# Designing a minibinder against deoxygluconate dehydrogenase

The target is a bacterial deoxygluconate dehydrogenase.

Target sequence: MFSYLGGQWSPAYSATKHALAGFTKAYCDELGQYNIQVNGIAPGYYATDITLATRSNPETNQRVLDHIPANRWGDTQDLMGAAVFLASPASNYVNGHLLVVDGGYLVR

Starting binder, 88 residues: MSFSKEVIEKLFELAEEAMFGGDPEELLDEVVEVLLENIENKKLRKVVRKMKRFIDREAEEAESEEERRMIYKALLLNMVIIFVKNAQ

Structure prediction before any mutation:
Amino acid sequence: MFSYLGGQWSPAYSATKHALAGFTKAYCDELGQYNIQVNGIAPGYYATDITLATRSNPETNQRVLDHIPANRWGDTQDLMGAAVFLASPASNYVNGHLLVVDGGYLVR
Amino acid sequence: MSFSKEVIEKLFELAEEAMFGGDPEELLDEVVEVLLENIENKKLRKVVRKMKRFIDREAEEAESEEERRMIYKALLLNMVIIFVKNAQ
């Protein structure tokens, strides 16, 4: 059970995290000359079309949820509120930050 | 740069649709079109096009369709955040 979740989920999740980190770093650096803030969101595991197969399989679903302190998949409101915050004046002192929105996945 | 409320709402609708249901590659094309139509600064329009190419390149390196779609979804969302923040 442990090797299944680790092997099957890590590649897609890790590739997305690498792309996000590279994007944020490259454009924070380039856009600083225009006085433009560059922040982003790193989503955890969300109830989407991509995760449907995993969420529908009781064993893989439970394996993912065991790793998430919030004990649930993320949904639209969990993500889009953070997006509004980062896109608003409320984030005027935040720059170069990748905000993890994952229900606690990374701490466990 | 400055975006109308209608443009901001459209960009967030596209990002939400890309994250939760739609085809994120097609939706990225729509995001880029909206940005290019509403950004007057030529240097920033070039950055929009560079970001699109960056995203396509990362997605091309993906080893699965799942990985490819996740890359498009996440980077599209973050592209919208950047430009909406800095258009206010």

None of these binders has been made or tested, so every structure and outcome is a computed prediction.

## Near target Ile36 and Ala87

The first design is Lys85Asn, in binder helix 4. Lys85 lies against target Ala87 and Ser88, hydrogen bonding to Asn92 and the Ser88 backbone. What verdict would you give this swap?

Result: Unfavourable; predicted binding goes down. Asn85 bonds to the backbone of target Leu86 and Ser88 but loses Asn92, probably for lack of reach. The starting binder remains the working design.

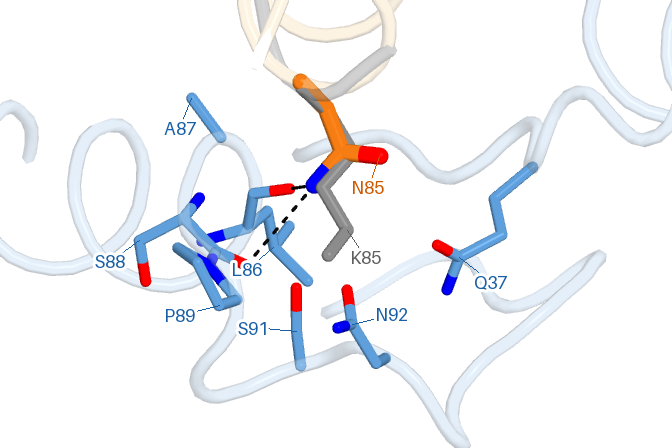
Lys85Asn near target Ala87, Ser88 and Asn92, with the old side chain gray, the new one orange and target residues blue. Each close-up shows one of several predicted models, with close polar atoms joined by dashes; the discussion ignores those that don't recur across predictions.

Leu44Ile changes a helix 3 residue resting on target Tyr34 and Ile36. Does this variant bind more tightly or more loosely than the working design?

Result: More tightly, by prediction, so Ile44 is carried forward. It keeps both partners, while binder Val47 picks up target Glu30, binder Met79 picks up target Phe23, and helix 1 sheds some contacts. The different branching may reseat the binder a little.

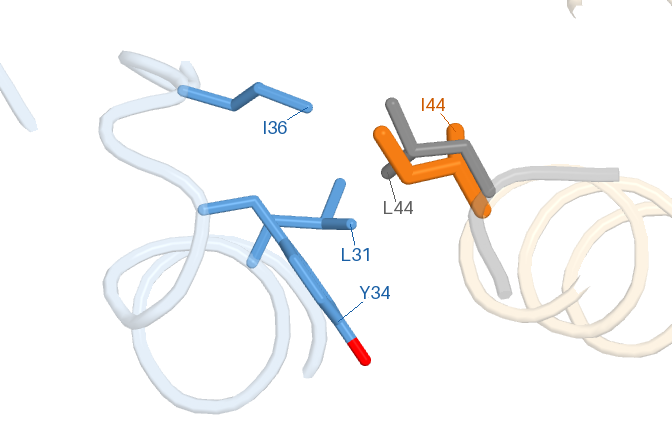
Leu44Ile beside target Leu31, Tyr34 and Ile36.

Lys85Gln returns to the lysine that bonds to target Ser88 and Asn92. Will it let the binder engage the target more strongly?

Result: No, far less strongly in the model. Gln85 trades those bonds for others with target Asn39 and the Leu86 backbone. Both amides find hydrogen bonds yet fall short, suggesting that lysine's length or charge matters.

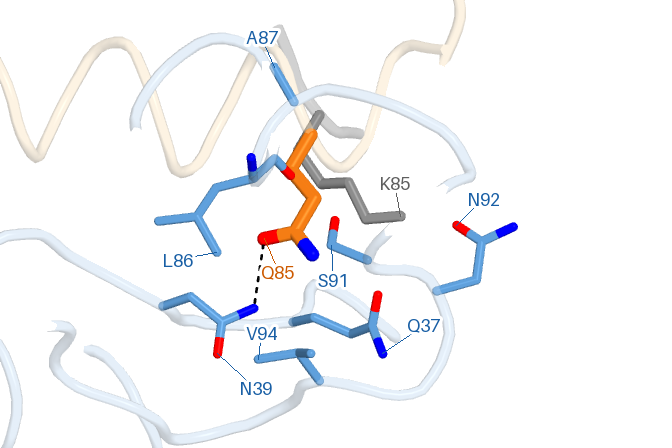
Lys85Gln among target Asn39, Leu86, Ala87 and Asn92.

Met1Val alters the binder's first residue, which sits in a loop and touches target Ile36. Should you prioritize it when choosing binders to make?

Result: No, deprioritize it; predicted binding falls. Val1 has no lasting contact with the target, presumably because it cannot span the gap as flexible methionine does.

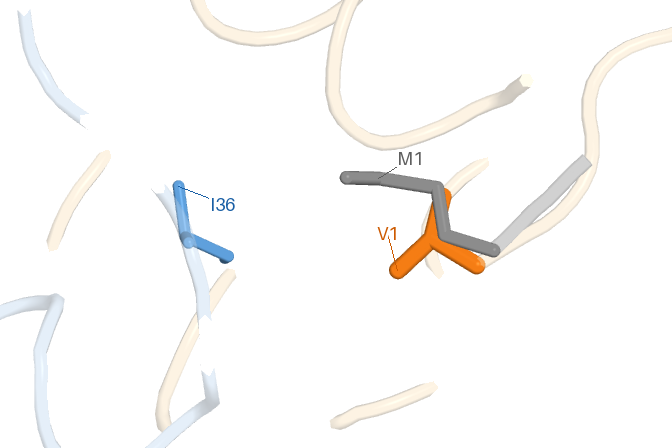
Met1Val near target Ile36.

## Around target Phe23

Asn78Thr replaces a helix 4 residue that meets a target strand, touching Gly40 and hydrogen bonding to the Ile41 backbone. Is the interaction likely to be reinforced?

Result: No, it is predicted to stay much as it is. Thr78 leaves the strand and leans on target Phe23, perhaps offsetting the lost bond. The working design keeps Asn78.

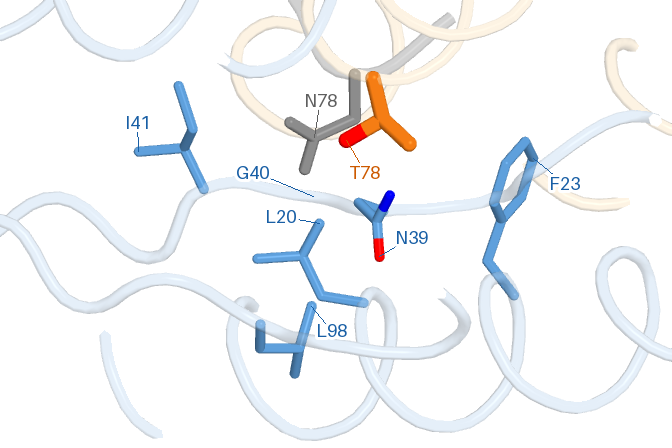
Asn78Thr with target Phe23, Gly40 and Ile41.

Next door, Met79Gln changes a binder residue that lies against target Phe23. Compared with the working design, has binding improved?

Result: No, computed binding has declined. Gln79 only grazes the ring. The two side chains are similar in length, so the likely problem is a polar amide facing a greasy surface.

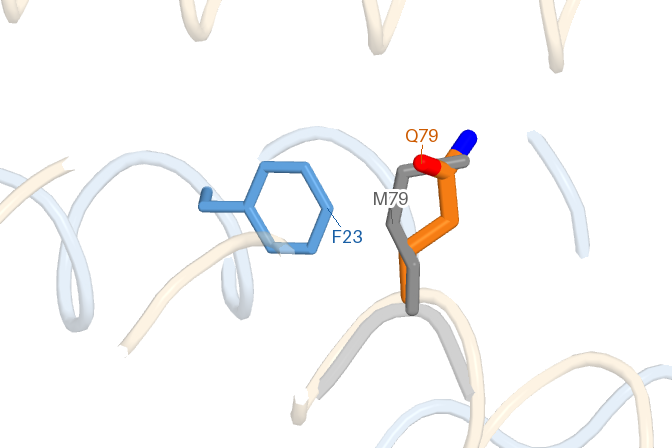
Met79Gln beside target Phe23.

Glu58Lys reverses the charge of a helix 3 residue touching target Ala19. What is your verdict?

Result: Neutral; predicted binding is flat, and Glu58 stays. Lys58 touches the same alanine. Either side chain can offer its carbon stem, so charge seems unimportant here.

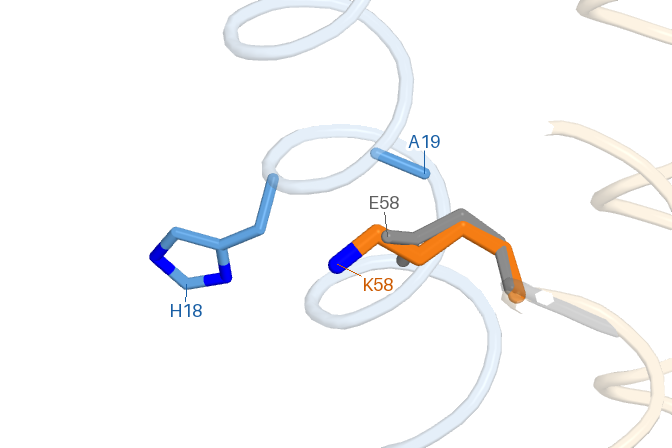
Glu58Lys near target His18 and Ala19.

Leu75Trp enlarges a helix 4 residue nestled against target Ala19, Leu20 and Phe23. Would you expect tighter or looser binding?

Result: Much looser, the model says. Trp75 keeps these partners, but binder Phe54 loses target Phe23 and Tyr27, and binder Lys50 loses its hydrogen bond with Tyr27. The bulky ring probably pushes helix 3 away.

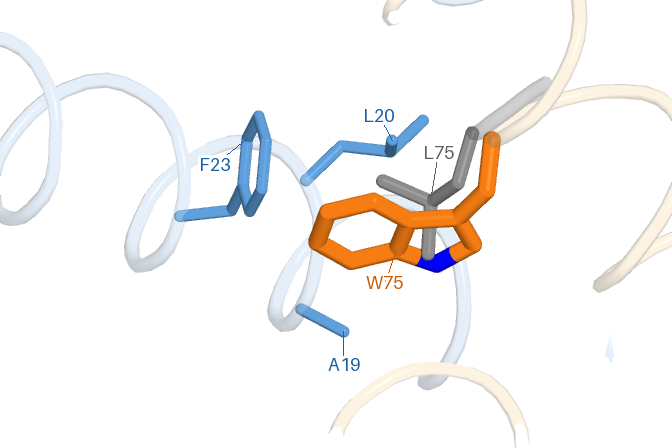
Leu75Trp against target Ala19, Leu20 and Phe23.

Met51Ser shortens a helix 3 residue that spans target Phe23 and Tyr27. Will the binder engage more strongly?

Result: No, it is predicted to engage less strongly. Ser51 reaches only Phe23, and binder Lys43 and Ile44 lose their hold on target Tyr34. A small polar residue probably leaves too much of the aromatic surface uncovered.

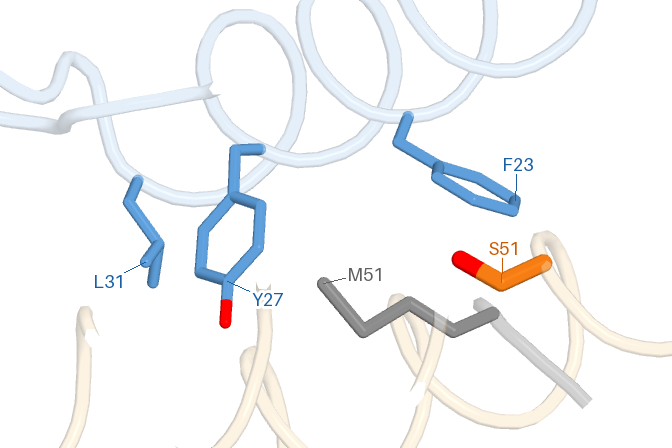
Met51Ser with target Phe23, Tyr27 and Leu31.

One turn away, Val47Ile adds a carbon to a binder residue touching target Tyr27, Glu30 and Leu31. Does it deserve priority?

Result: No; modelled binding falls. Ile47 keeps those contacts and adds target Tyr34, so the contacts do not explain the decline. The space may simply suit valine better.

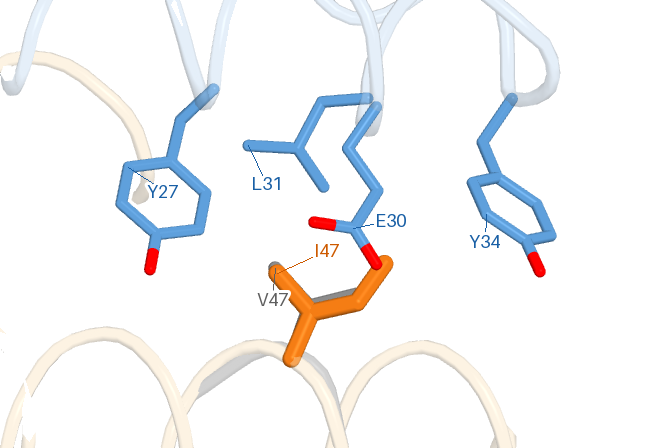
Val47Ile among target Tyr27, Glu30, Leu31 and Tyr34.

## Around target Ala12, Asp49 and Leu79

Glu67Ala trims a helix 4 residue lying against target Ala12 and Ala15. Is this likely to reinforce the interaction?

Result: Yes, the prediction is that it does, and Ala67 joins Ile44 in the working design. Ala67 touches only Ala12, while binder Met70 and Ile71 now reach target Thr16. Removing a long, charged side chain from a nonpolar spot may let the helices settle closer.

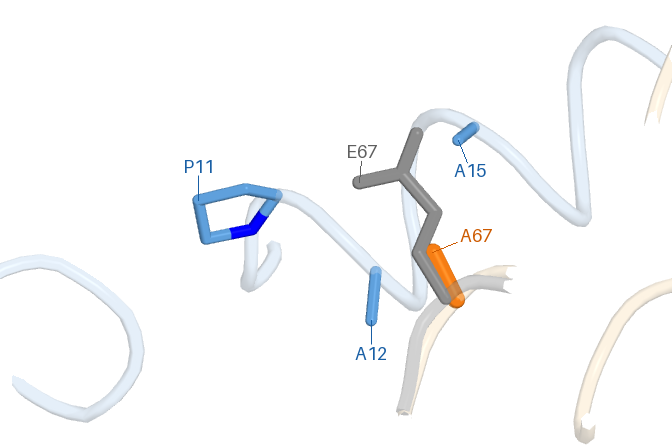
Glu67Ala beside target Pro11, Ala12 and Ala15.

Lys73Gln removes the charge from a helix 4 residue that forms a salt bridge with target Asp49 and touches Ile50. Does binding improve on the new working design?

Result: No, predicted binding is on a par, so Lys73 stays. Gln73 holds no steady target contact. The bridge may be worth little, particularly as binder Arg69 also pairs with Asp49.

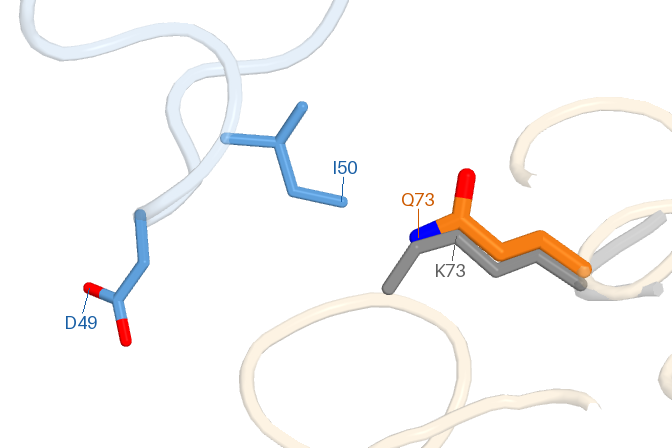
Lys73Gln near target Asp49 and Ile50.

Ile81Phe places a ring where helix 4 meets target Ile41, Ala83 and Leu86. How would you judge it?

Result: Unfavourable; computed binding drops. Phe81 exchanges Ile41 for target Ala87, and binder Met19 and Phe20 lose target Leu79 and Thr76, respectively. The ring may be too bulky to sit where isoleucine does.

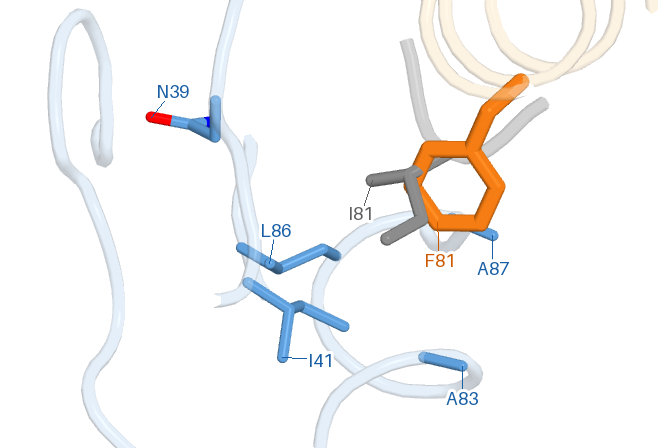
Ile81Phe with target Ile41, Ala83, Leu86 and Ala87.

Lys73Met offers a nonpolar replacement for the lysine beside target Asp49 and Ile50. Is the variant tighter or looser?

Result: Neither; it is predicted to bind about as well and is not adopted. Met73 loses the salt bridge and merely brushes Ile50. Like the glutamine swap, this suggests the position contributes little.

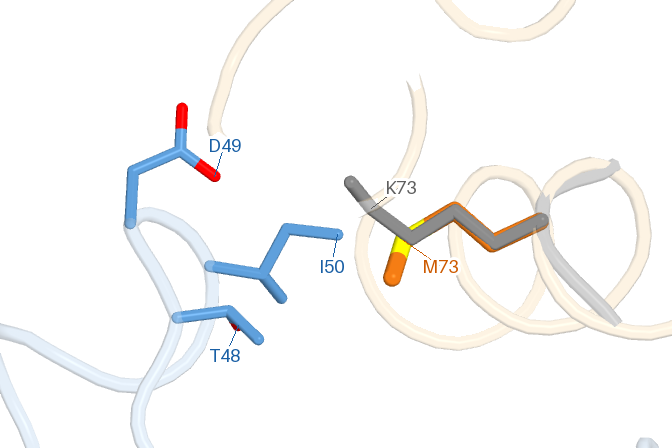
Lys73Met near target Thr48, Asp49 and Ile50.

Phe20Gln changes a helix 1 residue whose ring contacts target Thr48, Asp75, Thr76 and Leu79. Will it strengthen the binder's hold?

Result: No, the modelled hold is about as strong, and Phe20 stays. Gln20 keeps only a faint touch on Thr76. The contacts alone do not explain this tolerance, though a partly polar patch may reward a ring only weakly.

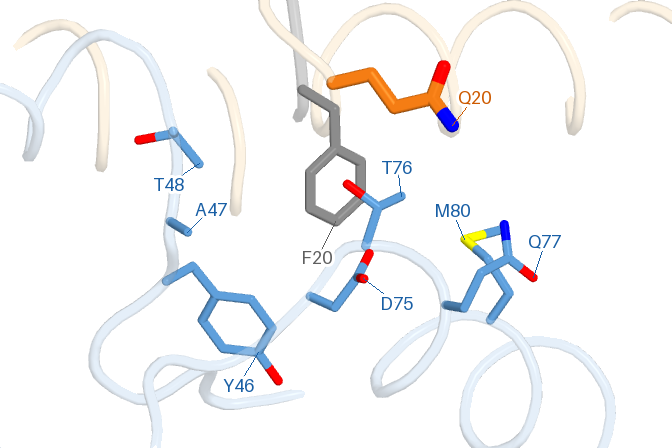
Phe20Gln near target Thr48, Asp75 and Thr76.

Arg69Phe replaces the other helix 4 residue that pairs with target Asp49 and touches Ile50. Should it be a priority?

Result: No particular reason; predicted binding is about unchanged, and Arg69 stays. Phe69 gives up the salt bridge but still rests on Ile50. Either bridge seems dispensable alone, although no design replaces both residues.

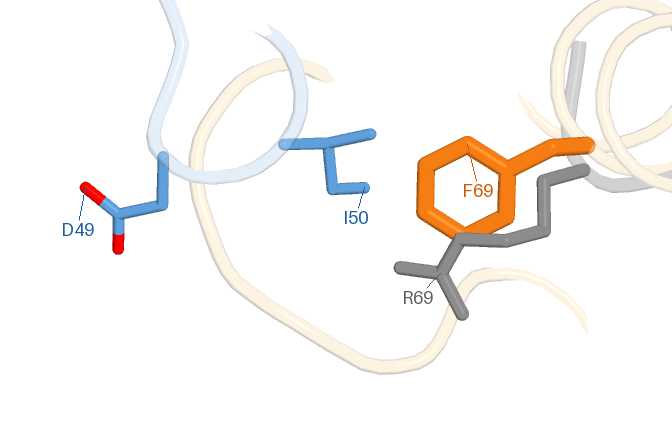
Arg69Phe beside target Asp49 and Ile50.

## Around target Ile41 and Leu20

Ile81Asp introduces a charge where the binder's isoleucine touches target Ile41, Ala83 and Leu86. Is the interaction likely to be reinforced?

Result: No, it is predicted to be badly undermined. Asp81 keeps no stable target contact, and a carboxylate would be costly to bury here. Together with the phenylalanine swap, this suggests the site needs both nonpolar character and the right size.

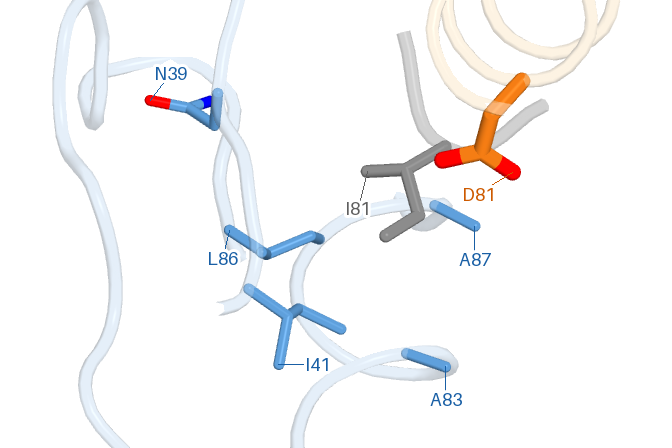
Ile81Asp facing target Ile41, Ala83 and Leu86.

Leu77Gly removes a helix 4 side chain that rests on target Ile41 and Leu79. Has binding improved over the working design?

Result: No, it has declined in the model. Gly77 makes no lasting contact, and binder Met19 also loses target Leu79. Glycine probably leaves a hollow and may loosen the helix.

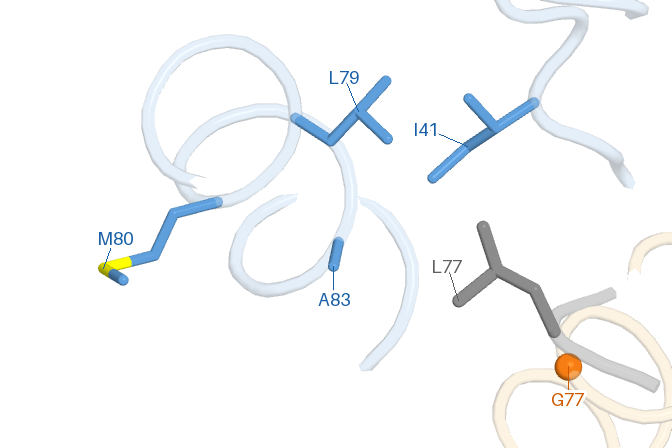
Leu77Gly near target Ile41, Leu79 and Met80.

Ala74Ile enlarges a small helix 4 residue touching target Leu20. What verdict would you give it?

Result: Strongly unfavourable; predicted binding falls a long way. Ile74 contacts target Thr16 and Pro43 instead of Leu20. The branched side chain likely does not fit the space alanine occupies.

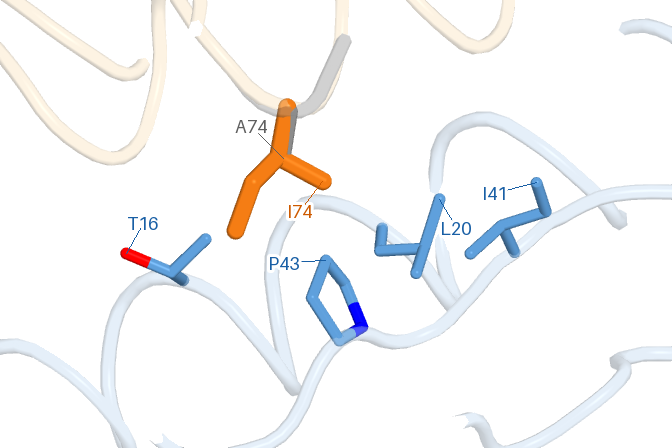
Ala74Ile among target Thr16, Leu20, Ile41 and Pro43.

## What the target wants from a binder

The best design overall is Leu44Ile + Glu67Ala. It is predicted to bind far better than the starting binder, and its interface is modelled with confidence.

Final sequence: MSFSKEVIEKLFELAEEAMFGGDPEELLDEVVEVLLENIENKKIRKVVRKMKRFIDREAEEAESEEARRMIYKALLLNMVIIFVKNAQ

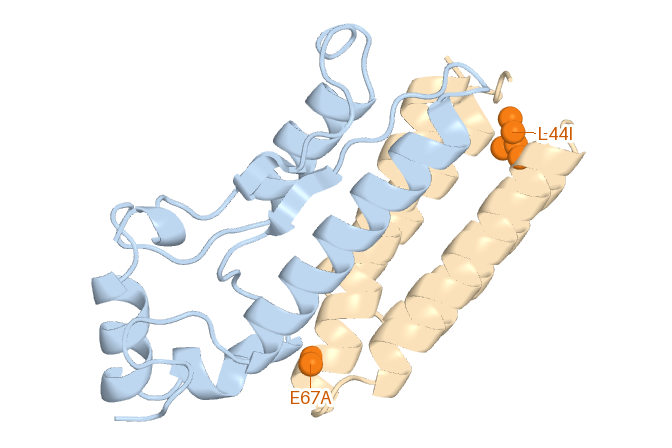
The final complex, with the target pale blue, the binder pale orange and the side chains changed from the start shown as orange spheres.

The predictions favor closely fitted nonpolar side chains along binder helices 3 and 4. In helix 4, they prefer small alanines at 67 and 74, facing target Ala12 and Leu20. They favor Leu75 and Met79 against target Phe23, and Leu77 and Ile81 on the patch around target Ile41. In helix 3, they favor Ile44, Val47 and Met51 along the target surface running from Ile36 and Tyr34 to Tyr27 and Phe23. Binder Met1 also helps cover target Ile36.

Among the polar positions tried, binder 85 is the demanding one: the predictions prefer lysine, reaching target Ser88 and Asn92, to either amide. Binder positions 20, 58, 69, 73 and 78 tolerate the single swaps tried, even where a salt bridge or hydrogen bond disappears.

The predictions argue against extra bulk at binder positions 47, 74, 75 and 81, shorter side chains at 1, 51 and 77, and polar or charged groups at 79 and 81. On this target, they favor a side chain that fits its space over one that merely touches more.